Researcher: The target is a DUF2007 domain-containing protein from Sphingomonadales, possibly just one domain of it, and the binder is a nanobody.

Target: MPLVELSRYYDRFAADVARSRLEAEGIGAVLFDTEVWAGMGMLMPVRLMVLDEDADAARTLLETSA

Starting nanobody: QVQLQESGGGLVQAGGSLRLSCATSTHLSSIFIMAWFRQAPGKEREFVAVLVLKYGNTDYANSVKNRFTISRDNAKNTVYLQMNSLKPEDTAVYYCAASNRQYVSYYSSPYDNWGQGTQVTVSS

Here is the predicted structure of the unmutated complex.
Amino acid sequence: MPLVELSRYYDRFAADVARSRLEAEGIGAVLFDTEVWAGMGMLMPVRLMVLDEDADAARTLLETSA
Amino acid sequence: QVQLQESGGGLVQAGGSLRLSCATSTHLSSIFIMAWFRQAPGKEREFVAVLVLKYGNTDYANSVKNRFTISRDNAKNTVYLQMNSLKPEDTAVYYCAASNRQYVSYYSSPYDNWGQGTQVTVSS
Repeated sequence: MPLVELSRYYDRFAADVARSRLEAEGIGAVLFDTEVWAGMGMLMPVRLMVLDEDADAARTLLETSA
Repeated sequence: QVQLQESGGGLVQAGGSLRLSCATSTHLSSIFIMAWFRQAPGKEREFVAVLVLKYGNTDYANSVKNRFTISRDNAKNTVYLQMNSLKPEDTAVYYCAASNRQYVSYYSSPYDNWGQGTQVTVSS
């Protein structure tokens, strides 16, 4: 698959901030819900997904801004 | 504002195959996510398959993995659901849905645009 999981966030605002920061640096990013069987979607983490080829750059960017 | 129209539903025997189509009113490049959901009588609308159009990433409900395939034809502005090895429990109204949010959900509420649905009936 061209998208891989970079990290998980229980705070959906924090997840969207991370996604937006990656996009601002030209790294495509998408949020996914967790497993389909998870009945408590708002209480389950979201997955921050990026292209496999961008994963190292994305991880570095988010870690230096923490 | 994206209009979605499903087609290809019908009656099929268990073990058979069927291909659903979802024609869109816009070029697929203007859509971020296309998904299929289904709803059987008395049940909640449930996730079937998703395609992230920009990246080609797909995912499936466990109940349909290895039997169903989501795909696209950009020239026809159409997304497909190929359904193989059909079972009576696959009987439902199938809906296509679209979103321009960069958020793939396995729940129906985040999707902005829906087709009218197409009936699939699998006889035993």

What does the site look like?

Modeller: It centres on the target's strand from V30 to F32 and the loop that follows, with L3 and L51 nearby and the helix residues R12, R19 and E23 also involved. Numbering runs sequentially along each chain, with no antibody scheme. The nanobody's CDR3 forms backbone hydrogen bonds with the target's L31 and D33, while CDR1 and CDR2 lie against nonpolar side chains. Everything said here about structures and binding is computed, not measured.

Researcher: What does Y55R do, in the nanobody's CDR2?

Modeller: It underperforms the starting design in silico. The tyrosine rests against the target's L3, V30 and L51, whereas the arginine mutant cannot be placed reliably. A charged tip is probably a poor substitute for a ring on that nonpolar patch.

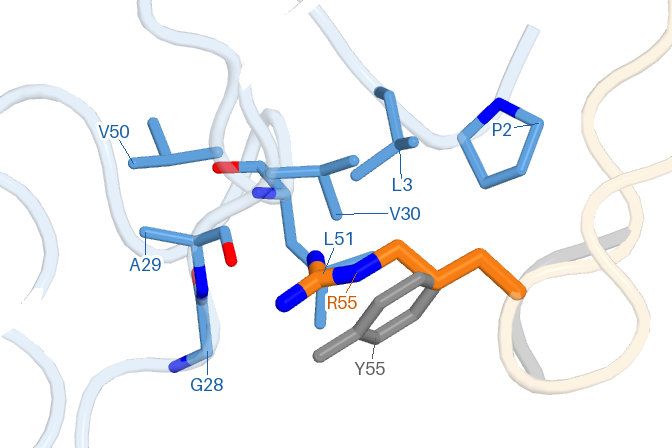
Y55R, laid onto the starting pose near the target's L3, V30 and L51, with the old side chain gray, the new one orange and target residues blue. In every panel, a dashed line is a polar contact in that particular model; the text follows the consensus of the predictions, so the two can differ.

Researcher: And Y107D, in CDR3?

Modeller: That mutation is expected to enhance affinity, and the mutant becomes the current lead. The tyrosine lies against the target's D33 and G41, while the aspartate only grazes D33. These contacts don't explain the gain, though they suggest the ring is dispensable.

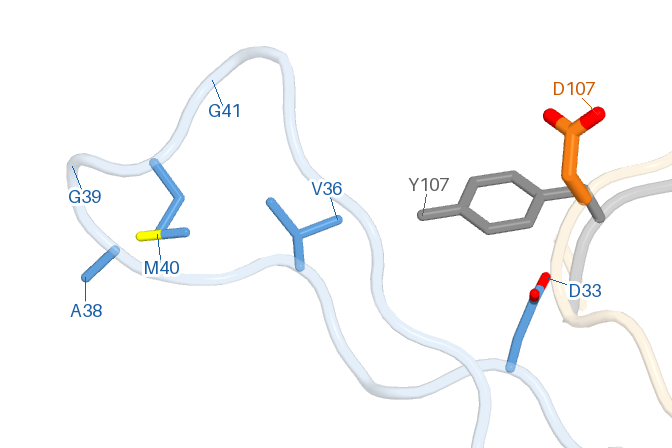
Y107D beside the target's D33 and G41.

Researcher: With D107 in place, how does N57D fare in CDR2?

Modeller: It underperforms the current lead in silico. The asparagine touches the target's L3, and with aspartate there is no dependable model of the complex. The shape hardly changes, so the likely cost is gaining a charge or losing the amide's hydrogen-bond donor.

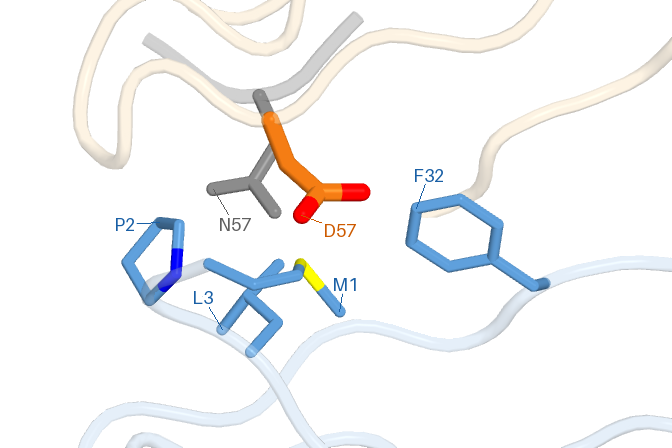
N57D near the target's P2, L3 and F32.

Researcher: What about V104Q, in CDR3?

Modeller: Reduced affinity is expected. The valine's backbone hydrogen-bonds to that of the target's L31 and D33, and its side chain meets the target's F32. The mutant's binding position is uncertain. Valine's branched shape favors an extended backbone, so glutamine may support this pairing less well.

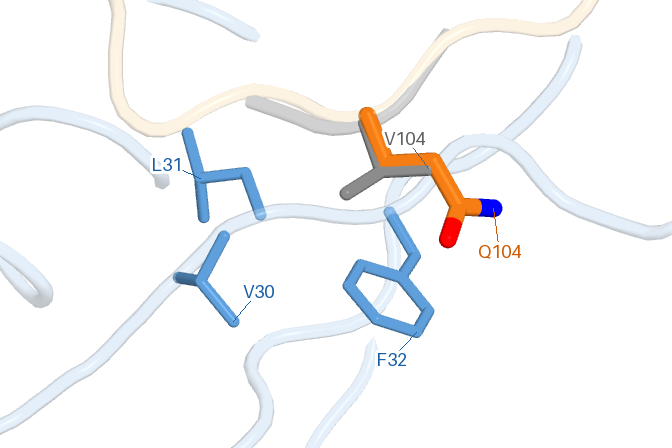
V104Q next to the target's V30, L31 and F32.

Researcher: How does Y55E compare?

Modeller: It underperforms by a wide margin in silico. The ring's contacts with the target's L3, V30 and L51 give way to no trustworthy arrangement. Glutamate is costly to strip of water, and these side chains offer it nothing in return, so negative charge seems no more welcome than positive.

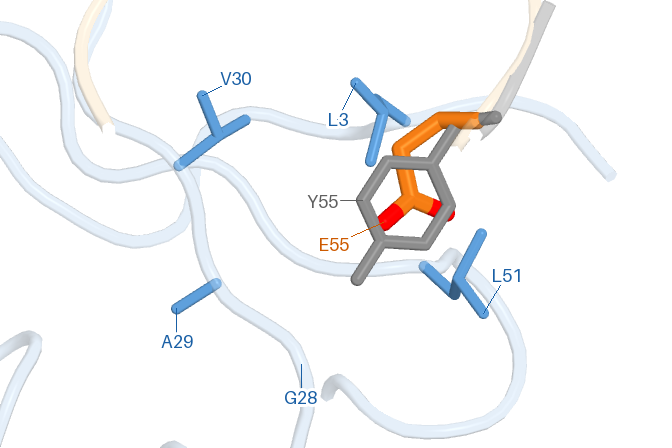
Y55E with the target's L3, V30 and L51.

Researcher: What happens with V104K?

Modeller: This mutant is expected to have lower affinity than the current lead. The valine's backbone pairing and its contact with the target's F32 can't be assessed for lysine, because the pose is unreliable. Like glutamine, lysine is long, flexible and polar at the tip, which suggests a compact nonpolar residue suits this spot.

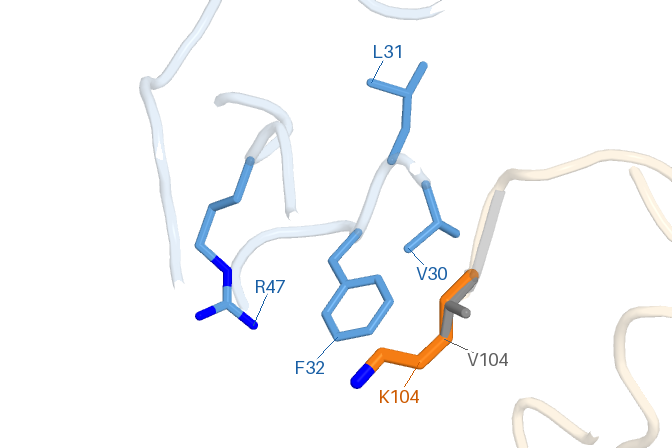
V104K near the target's L31, F32 and R47.

Researcher: And Y55R on the current lead, which carries D107?

Modeller: Here it is expected to reduce affinity sharply. Again the tyrosine's fit against the target's L3, V30 and L51 is given up, and no convincing complex emerges. The direction matches the earlier result, but the contacts don't say why the penalty is larger.

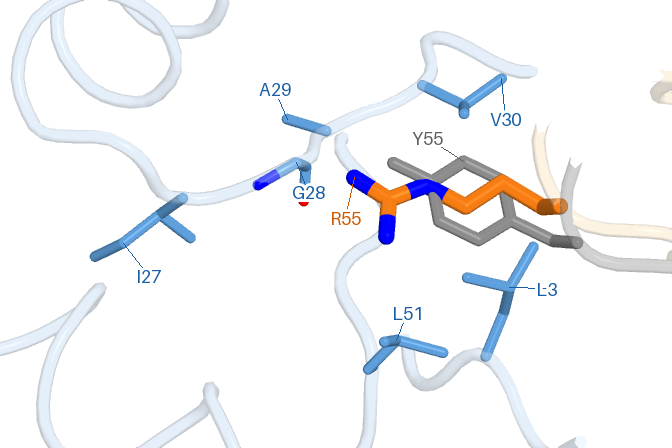
Y55R in the D107 background, beside the target's L3, V30 and L51.

Researcher: What does D107P do?

Modeller: In silico, it underperforms severely. The aspartate only brushes the target's D33, yet the proline mutant has no well-defined placement. Losing so faint a contact hardly accounts for that. Proline restricts the backbone and lacks the amide hydrogen that tyrosine and aspartate both have, so it may distort CDR3.

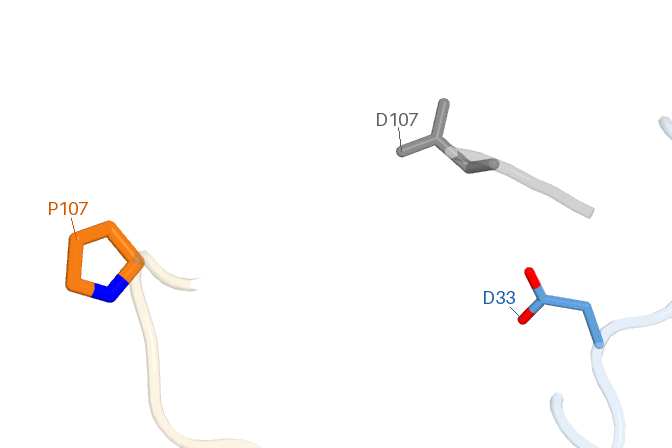
D107P, laid onto the earlier design's pose near the target's D33.

Researcher: How about F32Y, at the nanobody's own F32 in CDR1?

Modeller: It is expected to reduce affinity. The phenylalanine leans on the target's V30, and with tyrosine the docking becomes doubtful. The only addition is a hydroxyl, which may lack room or a hydrogen-bond partner there.

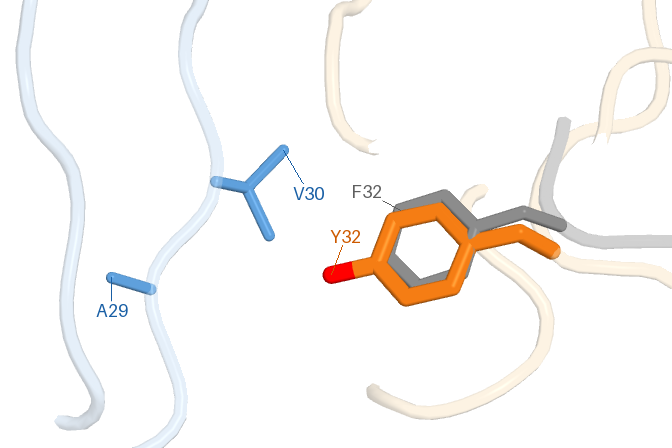
The nanobody's F32Y beside the target's A29 and V30.

Researcher: What is the outcome for V52S, in CDR2?

Modeller: A large drop in affinity is expected. In the current lead the valine makes only glancing contact with the target's F32, and the serine mutant finds no reliable fit. That contact seems too light to explain the drop. Valine may also brace the nanobody's own binding surface, which a small polar residue could do poorly.

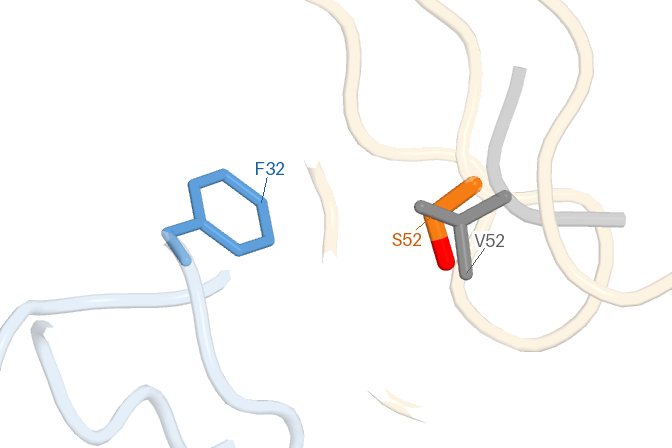
V52S facing the target's F32.

Researcher: And N57L?

Modeller: The mutant underperforms in silico. Asparagine sits against the target's L3, and although leucine might seem a natural neighbor for another leucine, the resulting complex is uncertain. Taken with aspartate, this suggests that the neutral amide matters and that similar size is not enough.

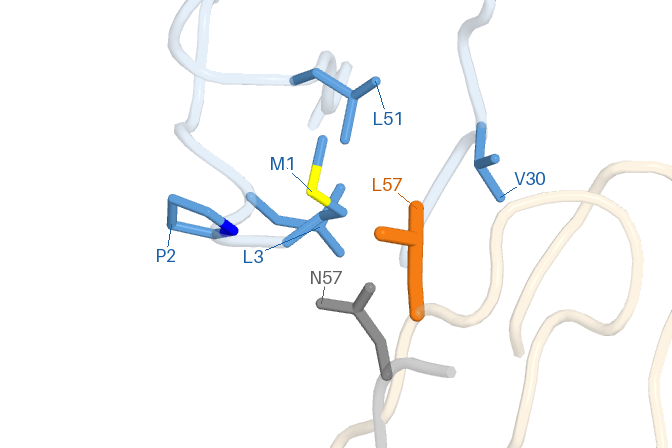
N57L near the target's P2 and L3.

Researcher: What does Y55L give?

Modeller: Lower expected affinity than the current lead. Leucine is nonpolar, like the target's L3, V30 and L51 that the tyrosine covers, but the mutant has no credible binding arrangement. Avoiding charge appears insufficient, and the ring's reach or flat face may be needed.

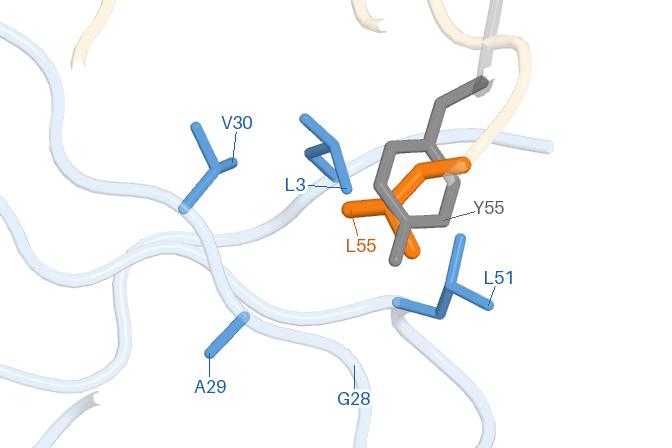
Y55L against the target's L3, V30 and L51.

Researcher: How does Y55V do?

Modeller: It underperforms heavily in silico, and where it would sit is unclear. Valine is shorter than leucine and presumably less able to span the target's L3, V30 and L51 as tyrosine does. The substitutions here collectively point to a large, uncharged side chain.

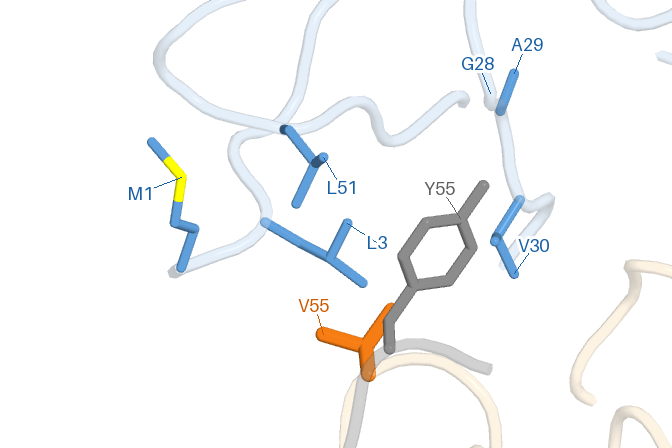
Y55V by the target's L3, V30 and L51.

Researcher: What about Y106I, in CDR3?

Modeller: It outperforms in silico and takes over as the current lead, keeping D107. The tyrosine contacts the target's D33 and T34 and hydrogen-bonds to its R47, while isoleucine retains the T34 contact.

Elsewhere, the nanobody's N57 gains contact with the target's P2 and F32, and its D59 forms a hydrogen bond to the target's T34. The nanobody's Q102 loses its packing against the target's R19, and its S105 loses a hydrogen bond to the target's D33. The smaller side chain may let CDR2 settle closer, outweighing those losses.

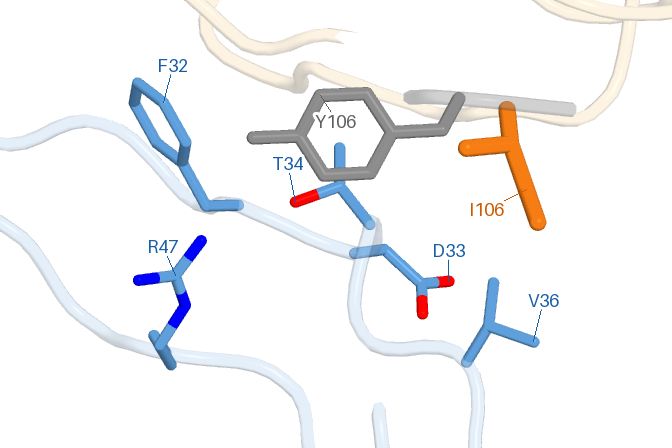
Y106I near the target's D33, T34 and R47.

Researcher: And P110Y, further along CDR3?

Modeller: It is expected to enhance affinity greatly, so it joins I106 and D107 in the current lead. The proline has no consistent contact with the target, whereas the tyrosine hydrogen-bonds to the target's R12.

The nanobody's D59 now also nestles against the target's T34, its Y103 reaches the target's V46, and its S105 regains the bond to D33. In exchange, its Y55 leaves the target's V30, and its Q102 gives up hydrogen bonds to R19 and E23. Tyrosine's reach plausibly adds an anchor, though freeing the backbone from proline could also contribute.

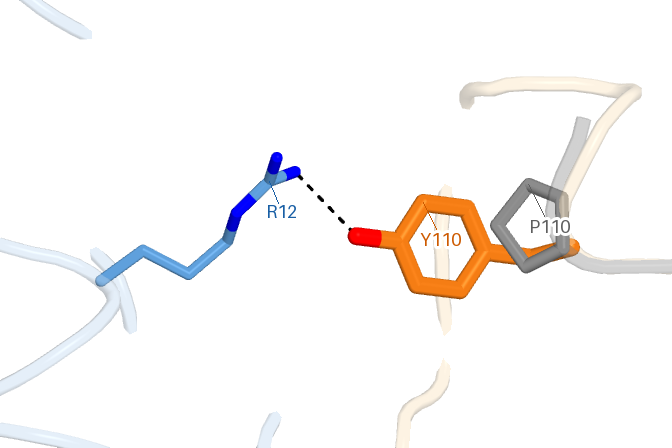
P110Y beside the target's R12.

Researcher: How does N57E fare on that background?

Modeller: It underperforms in silico, so asparagine stays. By now the asparagine touches the target's P2, L3 and F32 and hydrogen-bonds to the backbone of L3. Glutamate keeps the L3 and F32 contacts but loses P2 and the hydrogen bond.

The nanobody's Y55 returns to the target's V30 and its Q102 bonds to R19 and E23 again, while its D59 loses packing with T34. Aspartate, leucine and glutamate all lack asparagine's amide, which may be their shared shortcoming.

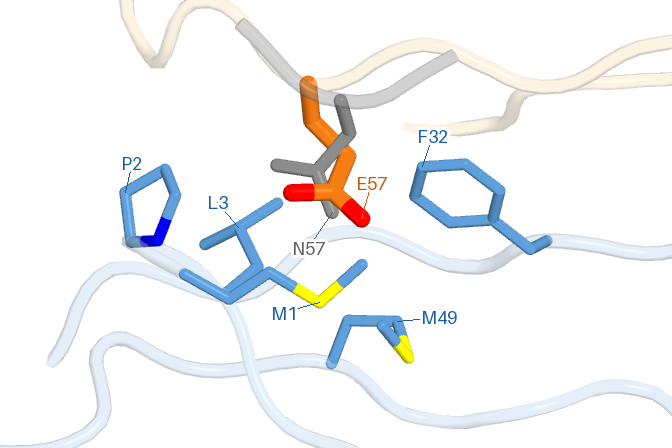
N57E near the target's P2, L3 and F32.

Researcher: Which design comes out best overall?

Modeller: The Y106I/Y107D/P110Y mutant. It far outperforms the starting design in silico, and its interface is predicted with confidence.

Final nanobody: QVQLQESGGGLVQAGGSLRLSCATSTHLSSIFIMAWFRQAPGKEREFVAVLVLKYGNTDYANSVKNRFTISRDNAKNTVYLQMNSLKPEDTAVYYCAASNRQYVSIDSSYYDNWGQGTQVTVSS

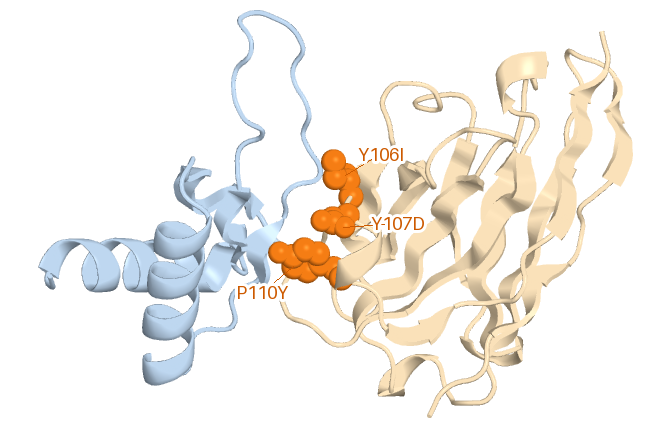
The whole final complex, with the target pale blue, the nanobody pale orange and side chains that differ from the start as orange spheres.

Researcher: What does this target want from a binder?

Modeller: The predictions favor a CDR3 that pairs with the target's exposed strand. The nanobody's Q102 and V104 supply backbone hydrogen bonds to the target's L31 and D33, with compact, nonpolar V104 against the target's F32. Its Y103 and S105 also bond to D33, although neither position is varied here.

Around that core, they favor nonpolar cover from the nanobody: tyrosine at 55 over the target's L3 and L51, phenylalanine at 32 on the target's V30, and valine at 52 by the target's F32. Position 57 does best with a neutral amide that can bond to the backbone of the target's L3.

In CDR3, isoleucine is preferred to tyrosine at 106, where it meets the target's T34 and M44. Aspartate suits 107 without a steady contact, and tyrosine at 110 reaches the target's R12. The nanobody's D59, also unvaried, bonds to the target's T34 and forms a salt bridge with its R47.

The predictions disfavor charged or smaller residues at the nanobody's 55, acids or leucine at 57, long polar side chains at 104, serine at 52, an added hydroxyl at 32, and proline at 107.